Designing a nanobody against elongation factor Ts

The target is elongation factor Ts from Candidatus Giovannonibacteria, or possibly one domain of it: MTVSADSVKRLRELTGASVALCKKALEEAEGDTDKAIALLQKSSEAVALKKAERKTGAGVIDSYIHVNRRVGVLLELRCETDFVAKNAEFQALAHDLALHIAGMAPEDVIALMAQPYVKDPSTSIEELIKRAIGRFGEKIEVARFTRYEV

The starting nanobody is: QVQLVESGGGVVQPGRSLRLSCAASGSIFRIYAMGWYRQAPGKQRELVASILVPLDITNYADSVKGRFTISRDNSKNTMYLQMNSLKPEDTAVYYCYAIATGSPGASPSDAEAYWGQGTQVTVSS

Computed backbone of the complex, before any changes:
């Protein structure tokens, strides 16, 4: 089955996966976009497993102080290289996670990973991170966070 | 069980407004987030707007910024989406969601996602 460039582009826009992964998923799905999305999810999980043993030598610290001054979050999101750490989409992910933590108040990283994501509750935080690992091609982890509330 | 019921959908002309409501009921201990998705025929579901309830932090899709406003009435467990300057591209089924705990004493870690049945919005000349 021949996969069109337009369908690969749309799948990449929808999922954020690499062009190669999107093309492979569409080929395996015989052009079915919903099936291709499911295949990409499975592939992202497999990539995340392979990356789990890597060391994360880079990352960002991000923070959020709510306007009422009664809730504050500090978050460390790590990756492997400064190239990814300086990427705007990686930094946006870190900020989105800080806001999620401010609102959802997970007790620790294990609890955080299991929570439904406030911007897409069909996805857990764990799944969100696995998708990011697939997109960036590097191990990504929430190393730690703290949340204060008065 | 948390239950969500949408209302306020309908058929309107371009440039007009609609206000959607999402009422949460049932066994509700705490609501952490609420929001709206929409799905047009043949397209993937997309986030329209969300609100983190304890802090009232709002987020909007770029396509609706400046036209749509999410809000809520804490006393009624009801969320609203004010949709102004509607365009044919806004035609979709609109779904509300909530992230909530339904049991007294549940921790934030026990929160789950709940979805409504959807309400149709059609913008046509």
């Amino acid at each position: 089955m021949t996969v069109s460039a337009d369908s690969v582009k749309r799948l990449r826009e929808l999922t954020g996966a690499s062009v190669a992964l999107c093309k492979k998923a569409l080929e395996e799905a015989e052009g079915d976009t919903d099936k291709a999305i499911a295949l990409l999810q499975k592939s992202s999980e497999a990539v995340a497993l392979k990356k789990a043993e890597r060391k994360t030598g880079a990352g960002v610290i991000d923070s959020y102080i709510h306007v009422n001054r009664r809730v504050g979050v500090l978050l460390e999101l790590r990756c492997e290289t400064d190239f990814v750490a300086k990427n705007a989409e990686f930094q946006a992910l870190a900020h989105d996670l800080a806001l999620h933590i401010a609102g959802m108040a997970p007790e620790d990283v294990i609890a955080l990973m299991a929570q439904p994501y406030v911007k897409d509750p069909s996805t857990s935080i764990e799944e969100l991170i696995k998708r990011a690992i697939g997109r960036f091609g590097e191990k990504i982890e929430v190393a730690r966070f703290t949340r204060y509330e008065v | 069980q948390v239950q969500l019921v949408e209302s306020g959908g309908g058929v309107v002309q371009p440039g007009r407004s609609l206000r959607l409501s999402c009422a949460a009921s049932g066994s509700i201990f705490r609501i952490y987030a609420m929001g709206w998705y929409r799905q047009a025929p043949g397209k993937q579901r997309e986030l329209v707007a969300s609100i983190l309830v304890p802090l009232d932090i709002t987020n909007y899709a770029d396509s609706v910024k400046g036209r749509f406003t999410i809000s809520r009435d804490n006393s009624k467990n009801t969320m609203y989406l004010q949709m102004n300057s509607l365009k044919p591209e806004d035609t979709a089924v609109y779904y509300c969601y909530a992230i909530a705990t339904g049991s007294p004493g549940a921790s934030p870690s026990d929160a789950e996602a709940y979805w409504g049945q959807g309400t149709q919005v059609t913008v046509s000349s």

The target's site includes a helical stretch from Asp96 to Met104, nearby Tyr64, His66 and Val71, and a loop from Gln115 to Pro121. Numbering is sequential along each chain, not by an antibody scheme. All structures and changes in binding come from computation, not experiment. Every mutation is in the binder, and each design is built on and compared with the incumbent, the best design so far.

The first mutation is p.Ser50Tyr in CDR2, where serine only grazes target Val118 and Lys119. Predicted affinity increases greatly, and this design becomes the incumbent. Tyrosine packs against both residues, although binder Tyr37 loses its hydrogen bond to target Asp120. The broad ring probably covers the valine and the nonpolar stem of the lysine, which serine is too short to do.

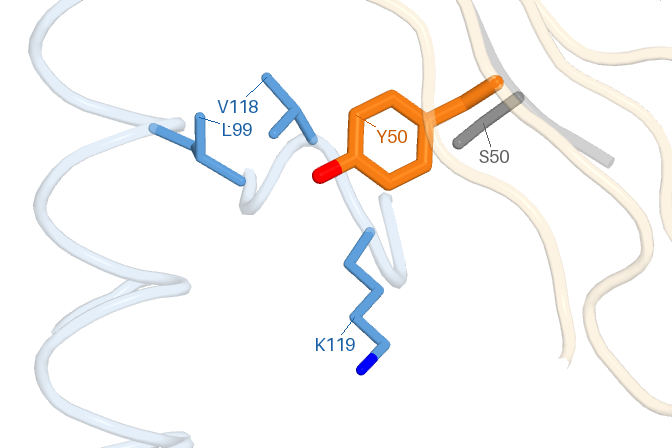
The p.Ser50Tyr mutation near target Val118 and Lys119, with the old side chain gray, the new one orange and target residues blue. These views use one predicted model apiece and draw its polar contacts as dashes; a bond that most other predictions lack is treated as absent in the text.

Next is p.Ile99Trp in CDR3, where isoleucine rests on target Met104, Pro116, Val118 and Pro121. The change is predicted to be strongly deleterious. Tryptophan touches the same residues, but binder Ala33 leaves target Val118 and binder Trp115 leaves target Pro121. The bulky ring may prop the surfaces apart.

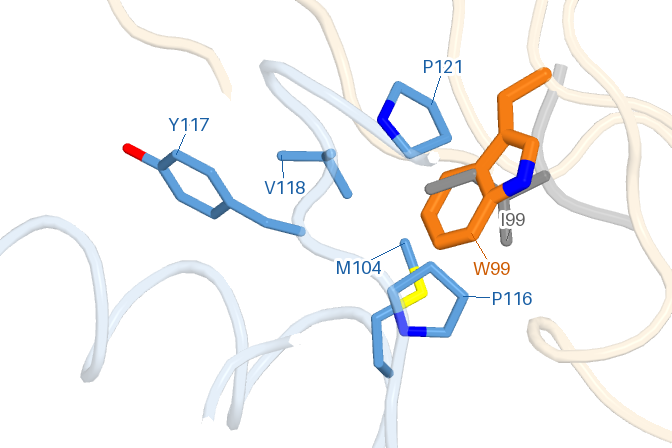
The p.Ile99Trp mutation among target Met104, Pro116, Val118 and Pro121.

In CDR2, p.Leu52Met replaces a leucine lying against target Gly103 and Val118. It is expected to enhance affinity and joins the incumbent. Methionine keeps both contacts and also reaches target His100, perhaps because its flexible, unbranched chain can settle along the helix.

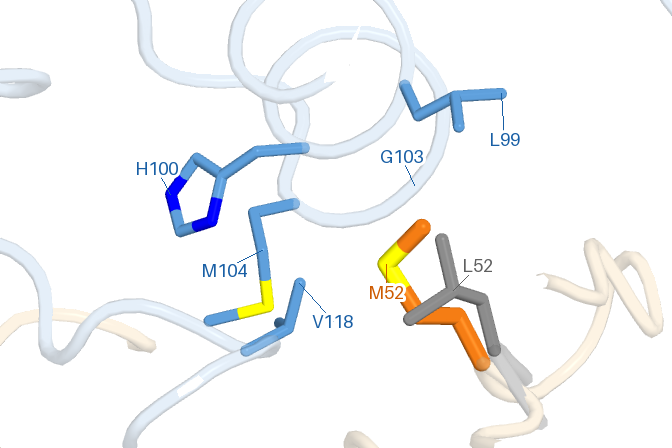
The p.Leu52Met mutation near target His100, Gly103 and Val118.

The reversion p.Tyr50Ser takes away the ring that covers target Val118 and Lys119. The result is a predicted loss. Serine hardly reaches either residue, and new packing of binder Asn59 on target Lys119 apparently cannot compensate.

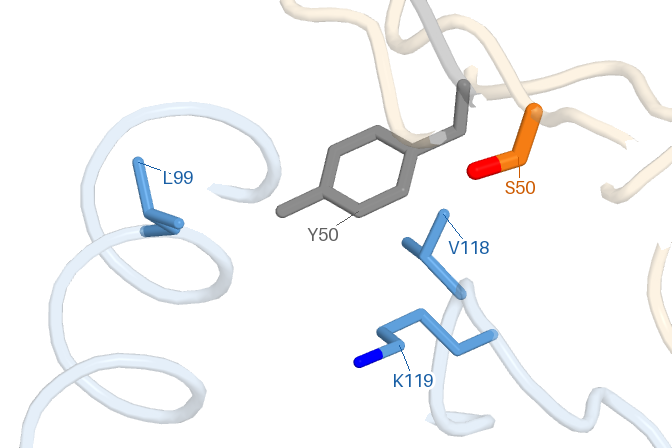
The p.Tyr50Ser mutation beside target Val118 and Lys119.

In p.Tyr50Gln+p.Tyr97Glu, that same tyrosine changes along with CDR3 Tyr97, which hydrogen-bonds to the backbone of target Val118 and packs on Pro121. Predicted affinity decreases sharply. Gln50 forms its own bond to the Val118 backbone but leaves Lys119, while Glu97 keeps only the Pro121 contact. Lost aromatic packing is a plausible cause, though this design cannot apportion the blame.

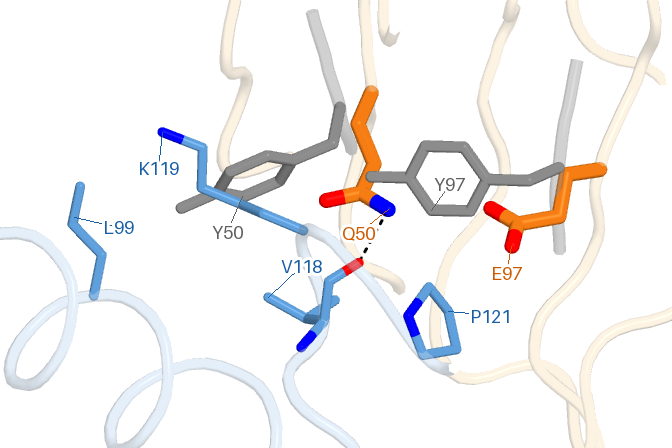
The p.Tyr50Gln+p.Tyr97Glu mutations near target Val118, Lys119 and Pro121.

The CDR3 pair p.Ile99Glu+p.Ala113Asn alters an isoleucine now touching target Val118 and Pro121, and an alanine also touching Pro121. Together they are predicted to be very harmful. No reliable binding arrangement emerges. Polar groups are costly to bury against nonpolar surface, which could count against either mutation.

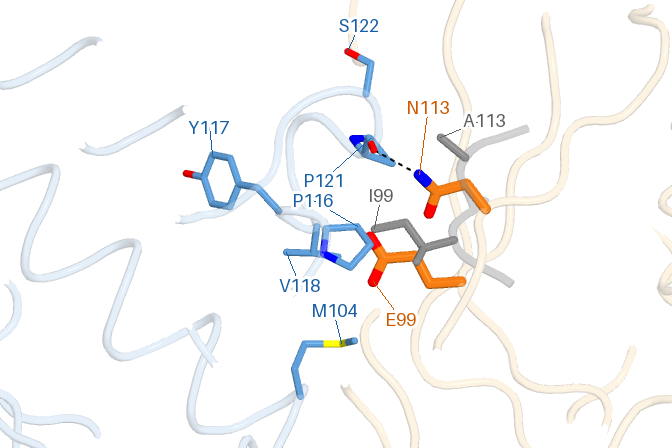
The p.Ile99Glu+p.Ala113Asn mutations near target Pro116, Val118 and Pro121.

With p.Ser109Arg, attention moves to a CDR3 serine that skims target Ala111, Ala114, Gln115 and Pro116. The mutation is expected to reduce affinity. Arginine forms a salt bridge with target Glu107 and packs on Ala111, while binder Ala33 and Ile57 lose contact with target Val118 and His66, respectively. An exposed salt bridge may offer little, since water already satisfies both charges.

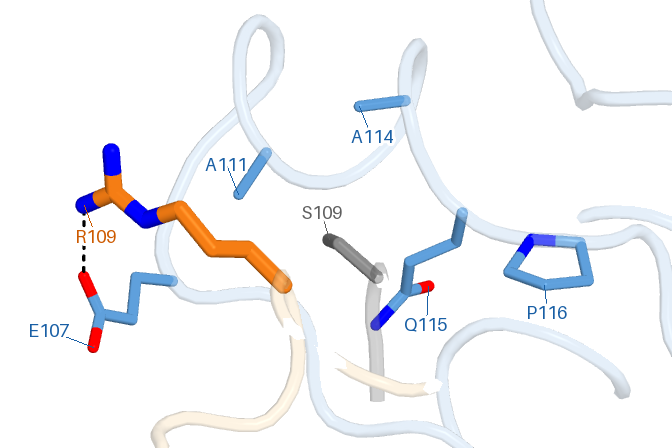
The p.Ser109Arg mutation near target Glu107 and Ala111.

Now p.Tyr50Gln is made alone, replacing the ring on target Val118 and Lys119. It is predicted to be deleterious. Glutamine merely brushes Val118, and binder Met52 slips off target His100. The loss is smaller than with the earlier pair, suggesting that p.Tyr97Glu does additional damage there.

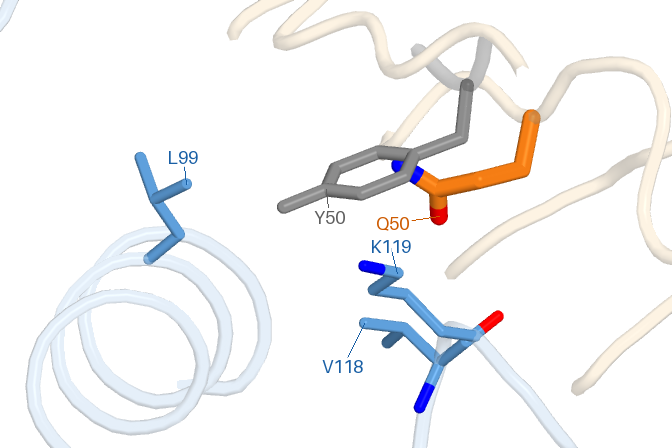
The p.Tyr50Gln mutation beside target Val118 and Lys119.

Another CDR2 mutation, p.Ile57Asn, replaces an isoleucine nestled against target Tyr64, His66 and Ala102. A large predicted loss follows, and the complex cannot be modelled with confidence. Asparagine is similar in size but polar, so this patch probably needs a hydrophobic partner.

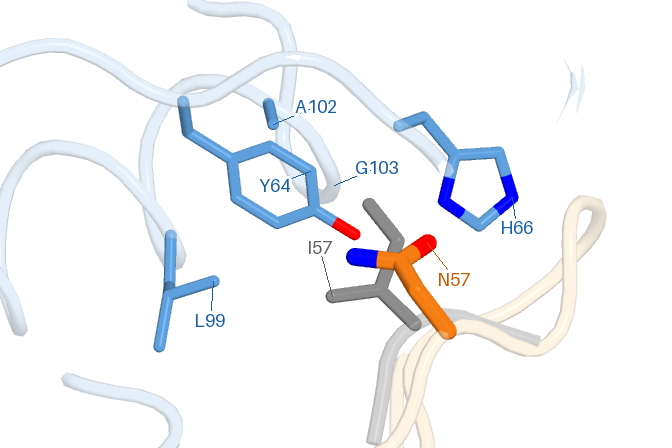
The p.Ile57Asn variant laid onto the earlier design's pose, near target Tyr64, His66 and Ala102.

In p.Ser109Gly, the side chain skimming target Ala111 and Ala114 to Pro116 is removed. This is predicted to be neutral, so the incumbent stays. The glycine backbone and binder Ser107 both hydrogen-bond to target Glu107, for no net gain. Binder Ala33 and Ile57 lose the same contacts as with arginine, so those losses alone cannot explain that earlier result.

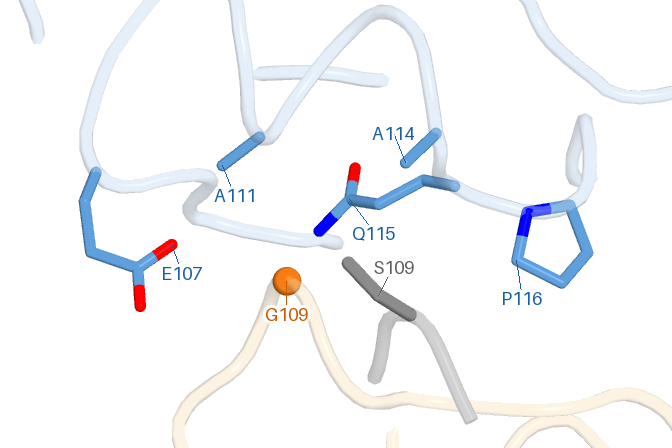
The p.Ser109Gly mutation near target Glu107, Ala111 and Ala114.

The design p.Val53Asn+p.Pro108Met changes a CDR2 valine grazing target Gly103 and a CDR3 proline in faint contact with target Met104, Gln115 and Pro116. The pair is predicted to be beneficial, and both mutations enter the incumbent. Asn53 stays at the margin, whereas Met108 packs against the residues that proline only approached. That makes methionine the likelier contributor, but neither mutation is tested alone.

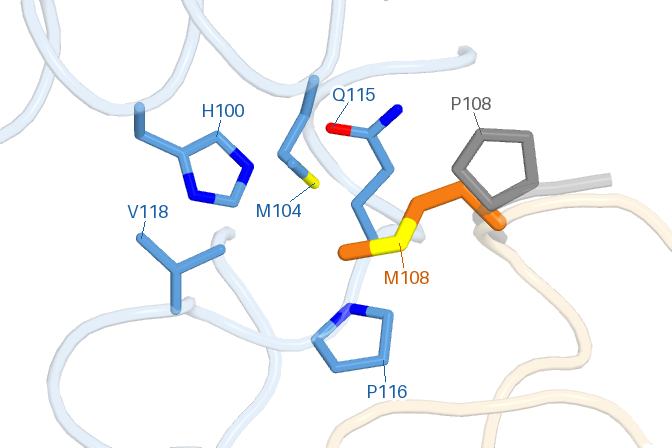
The p.Pro108Met mutation near target Met104, Gln115 and Pro116.

With p.Tyr50Leu, an aliphatic side chain replaces the ring on target Val118 and Lys119. Predicted affinity decreases steeply. Leucine still packs on both, but binder Ala33 loses target Val118, and binder Met52 trades target His100 for Leu99. Hydrophobicity alone seems insufficient, and tyrosine's length and flat shape may be what fits.

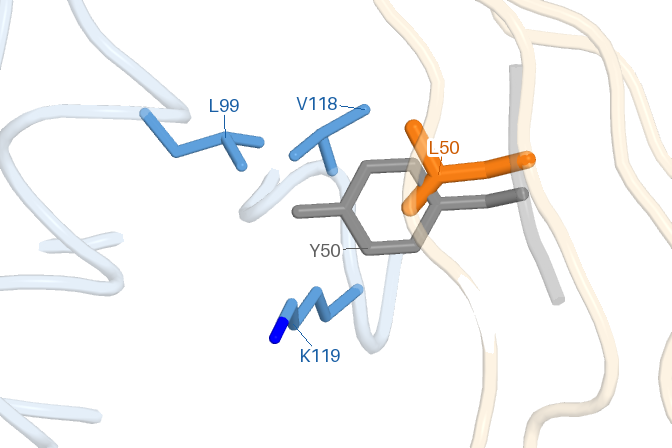
The p.Tyr50Leu mutation near target Leu99, Val118 and Lys119.

In p.Asn59Leu+p.Ile99Phe, the CDR2 asparagine being replaced lies on target Leu99, and the isoleucine on target Pro116, Val118 and Pro121. This combination is expected to reduce affinity greatly, and it yields no trustworthy model of the complex. Crowding by phenylalanine would agree with the tryptophan result, but the new leucine could also be responsible.

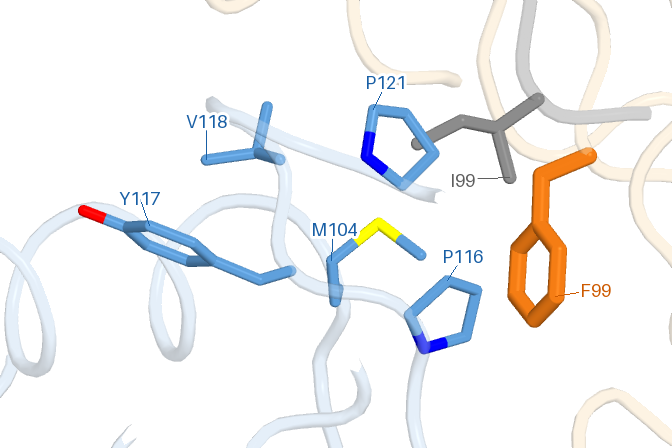
The p.Ile99Phe mutation near target Pro116, Val118 and Pro121.

The mutation p.Ser109Arg returns on the current incumbent, where serine packs on target Ala114. This time it is predicted to be harmless, with no gain, and is not kept. Arginine keeps the Ala114 contact and forms no salt bridge. Its effect apparently depends on its surroundings, which now include binder Met108 next door.

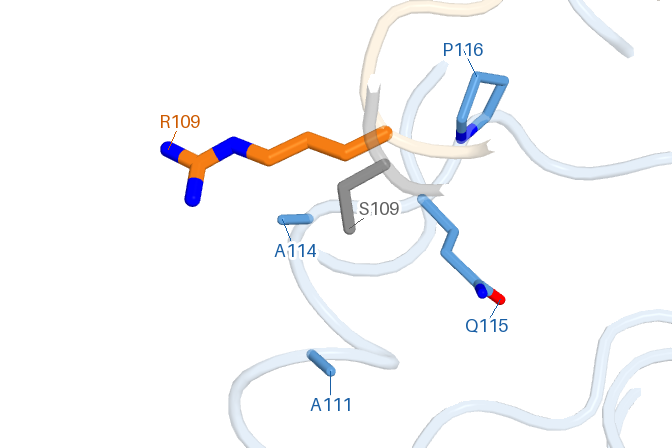
The p.Ser109Arg mutation near target Ala111 and Ala114.

The double reversion p.Tyr50Ser+p.Met108Pro removes tyrosine from target Val118 and Lys119, and methionine from target Met104, Gln115 and Pro116. It is predicted to be highly deleterious. Both replacements make only glancing contact. The loss exceeds that from p.Tyr50Ser alone, which supports a role for Met108, although the incumbents differ.

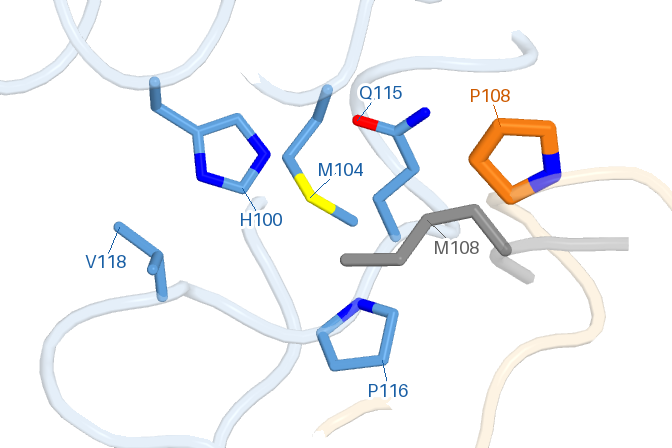
The p.Met108Pro mutation near target Met104, Gln115 and Pro116.

Next, p.Ile57Phe+p.Tyr97Ile changes the isoleucine on target Tyr64, His66 and Ala102, and the tyrosine that holds the target's Val118 backbone and Pro121. The predicted loss is large. The nanobody docks differently, with Phe57 on target Gln41 and Ile97 on target Ala52. Extra bulk at 57, the missing hydroxyl at 97, or both may undermine the original arrangement.

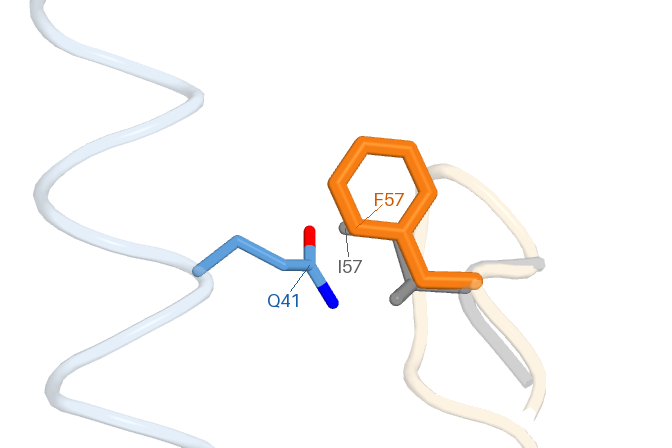
The p.Ile57Phe mutation near target Gln41, with the old binder laid onto the new pose.

In p.Met52Leu+p.Asn59Asp, the outgoing methionine touches target His100, Gly103, Met104 and Val118, and the asparagine touches target Leu99. The pair is predicted to be helpful and becomes the incumbent. Leu52 gives up His100, while Asp59 stays on Leu99 but brings a negative charge close to target Asp96. Binder Leu55 gains packing on target His66. These contacts do not readily explain the gain, and neither mutation can be credited alone. Methionine's earlier advantage may depend on context or be outweighed here.

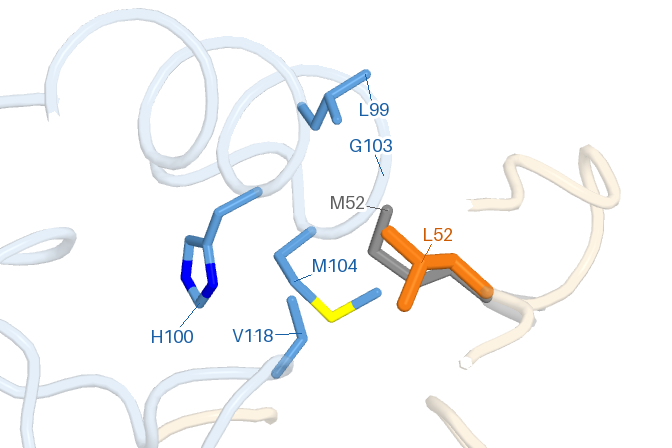
The p.Met52Leu mutation near target His100, Gly103, Met104 and Val118.

In CDR1, p.Tyr32Glu replaces a tyrosine resting on target Met104. Predicted affinity decreases markedly, and no dependable docking is found. Methionine pairs well with aromatic rings, and a carboxylate is probably a poor substitute.

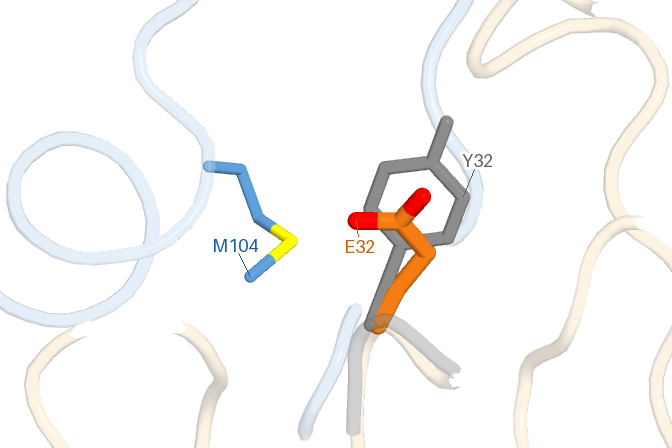
The p.Tyr32Glu variant laid onto the earlier design's pose, beside target Met104.

The best design overall is therefore p.Ser50Tyr+p.Val53Asn+p.Asn59Asp+p.Pro108Met, with the original leucine restored at 52. It shows a large predicted gain over the start, and its interface is modelled with confidence. Its sequence is: QVQLVESGGGVVQPGRSLRLSCAASGSIFRIYAMGWYRQAPGKQRELVAYILNPLDITDYADSVKGRFTISRDNSKNTMYLQMNSLKPEDTAVYYCYAIATGSPGASMSDAEAYWGQGTQVTVSS

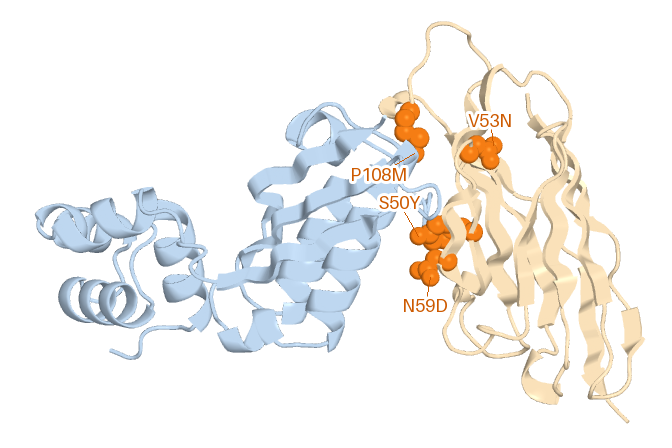
The whole final complex, with the target pale blue, the binder pale orange and side chains that differ from the start as orange spheres.

The predictions favor a binder that fits closely around the target's Val118 to Pro121 loop and nearby nonpolar surface. Tyrosine is preferred at binder position 50 to cover target Val118 and Lys119, and at 97 it appears useful for bonding to the loop's backbone, as binder Tyr37 also does. Isoleucine suits binder position 99, against target Val118 and Pro121, and position 57, against target Tyr64, His66 and Ala102. Around target Met104, the favored set is binder Tyr32, leucine or methionine at 52, and probably Met108. Asn53 and Asp59 belong to the best design, but their individual value is unresolved.

The predictions disfavor serine, glutamine or leucine at binder position 50, tryptophan at 99, asparagine at 57 and glutamate at 32. New polar contacts from position 109 bring no predicted benefit. This target appears to reward well-fitted packing more than added bulk or extra polar bonds.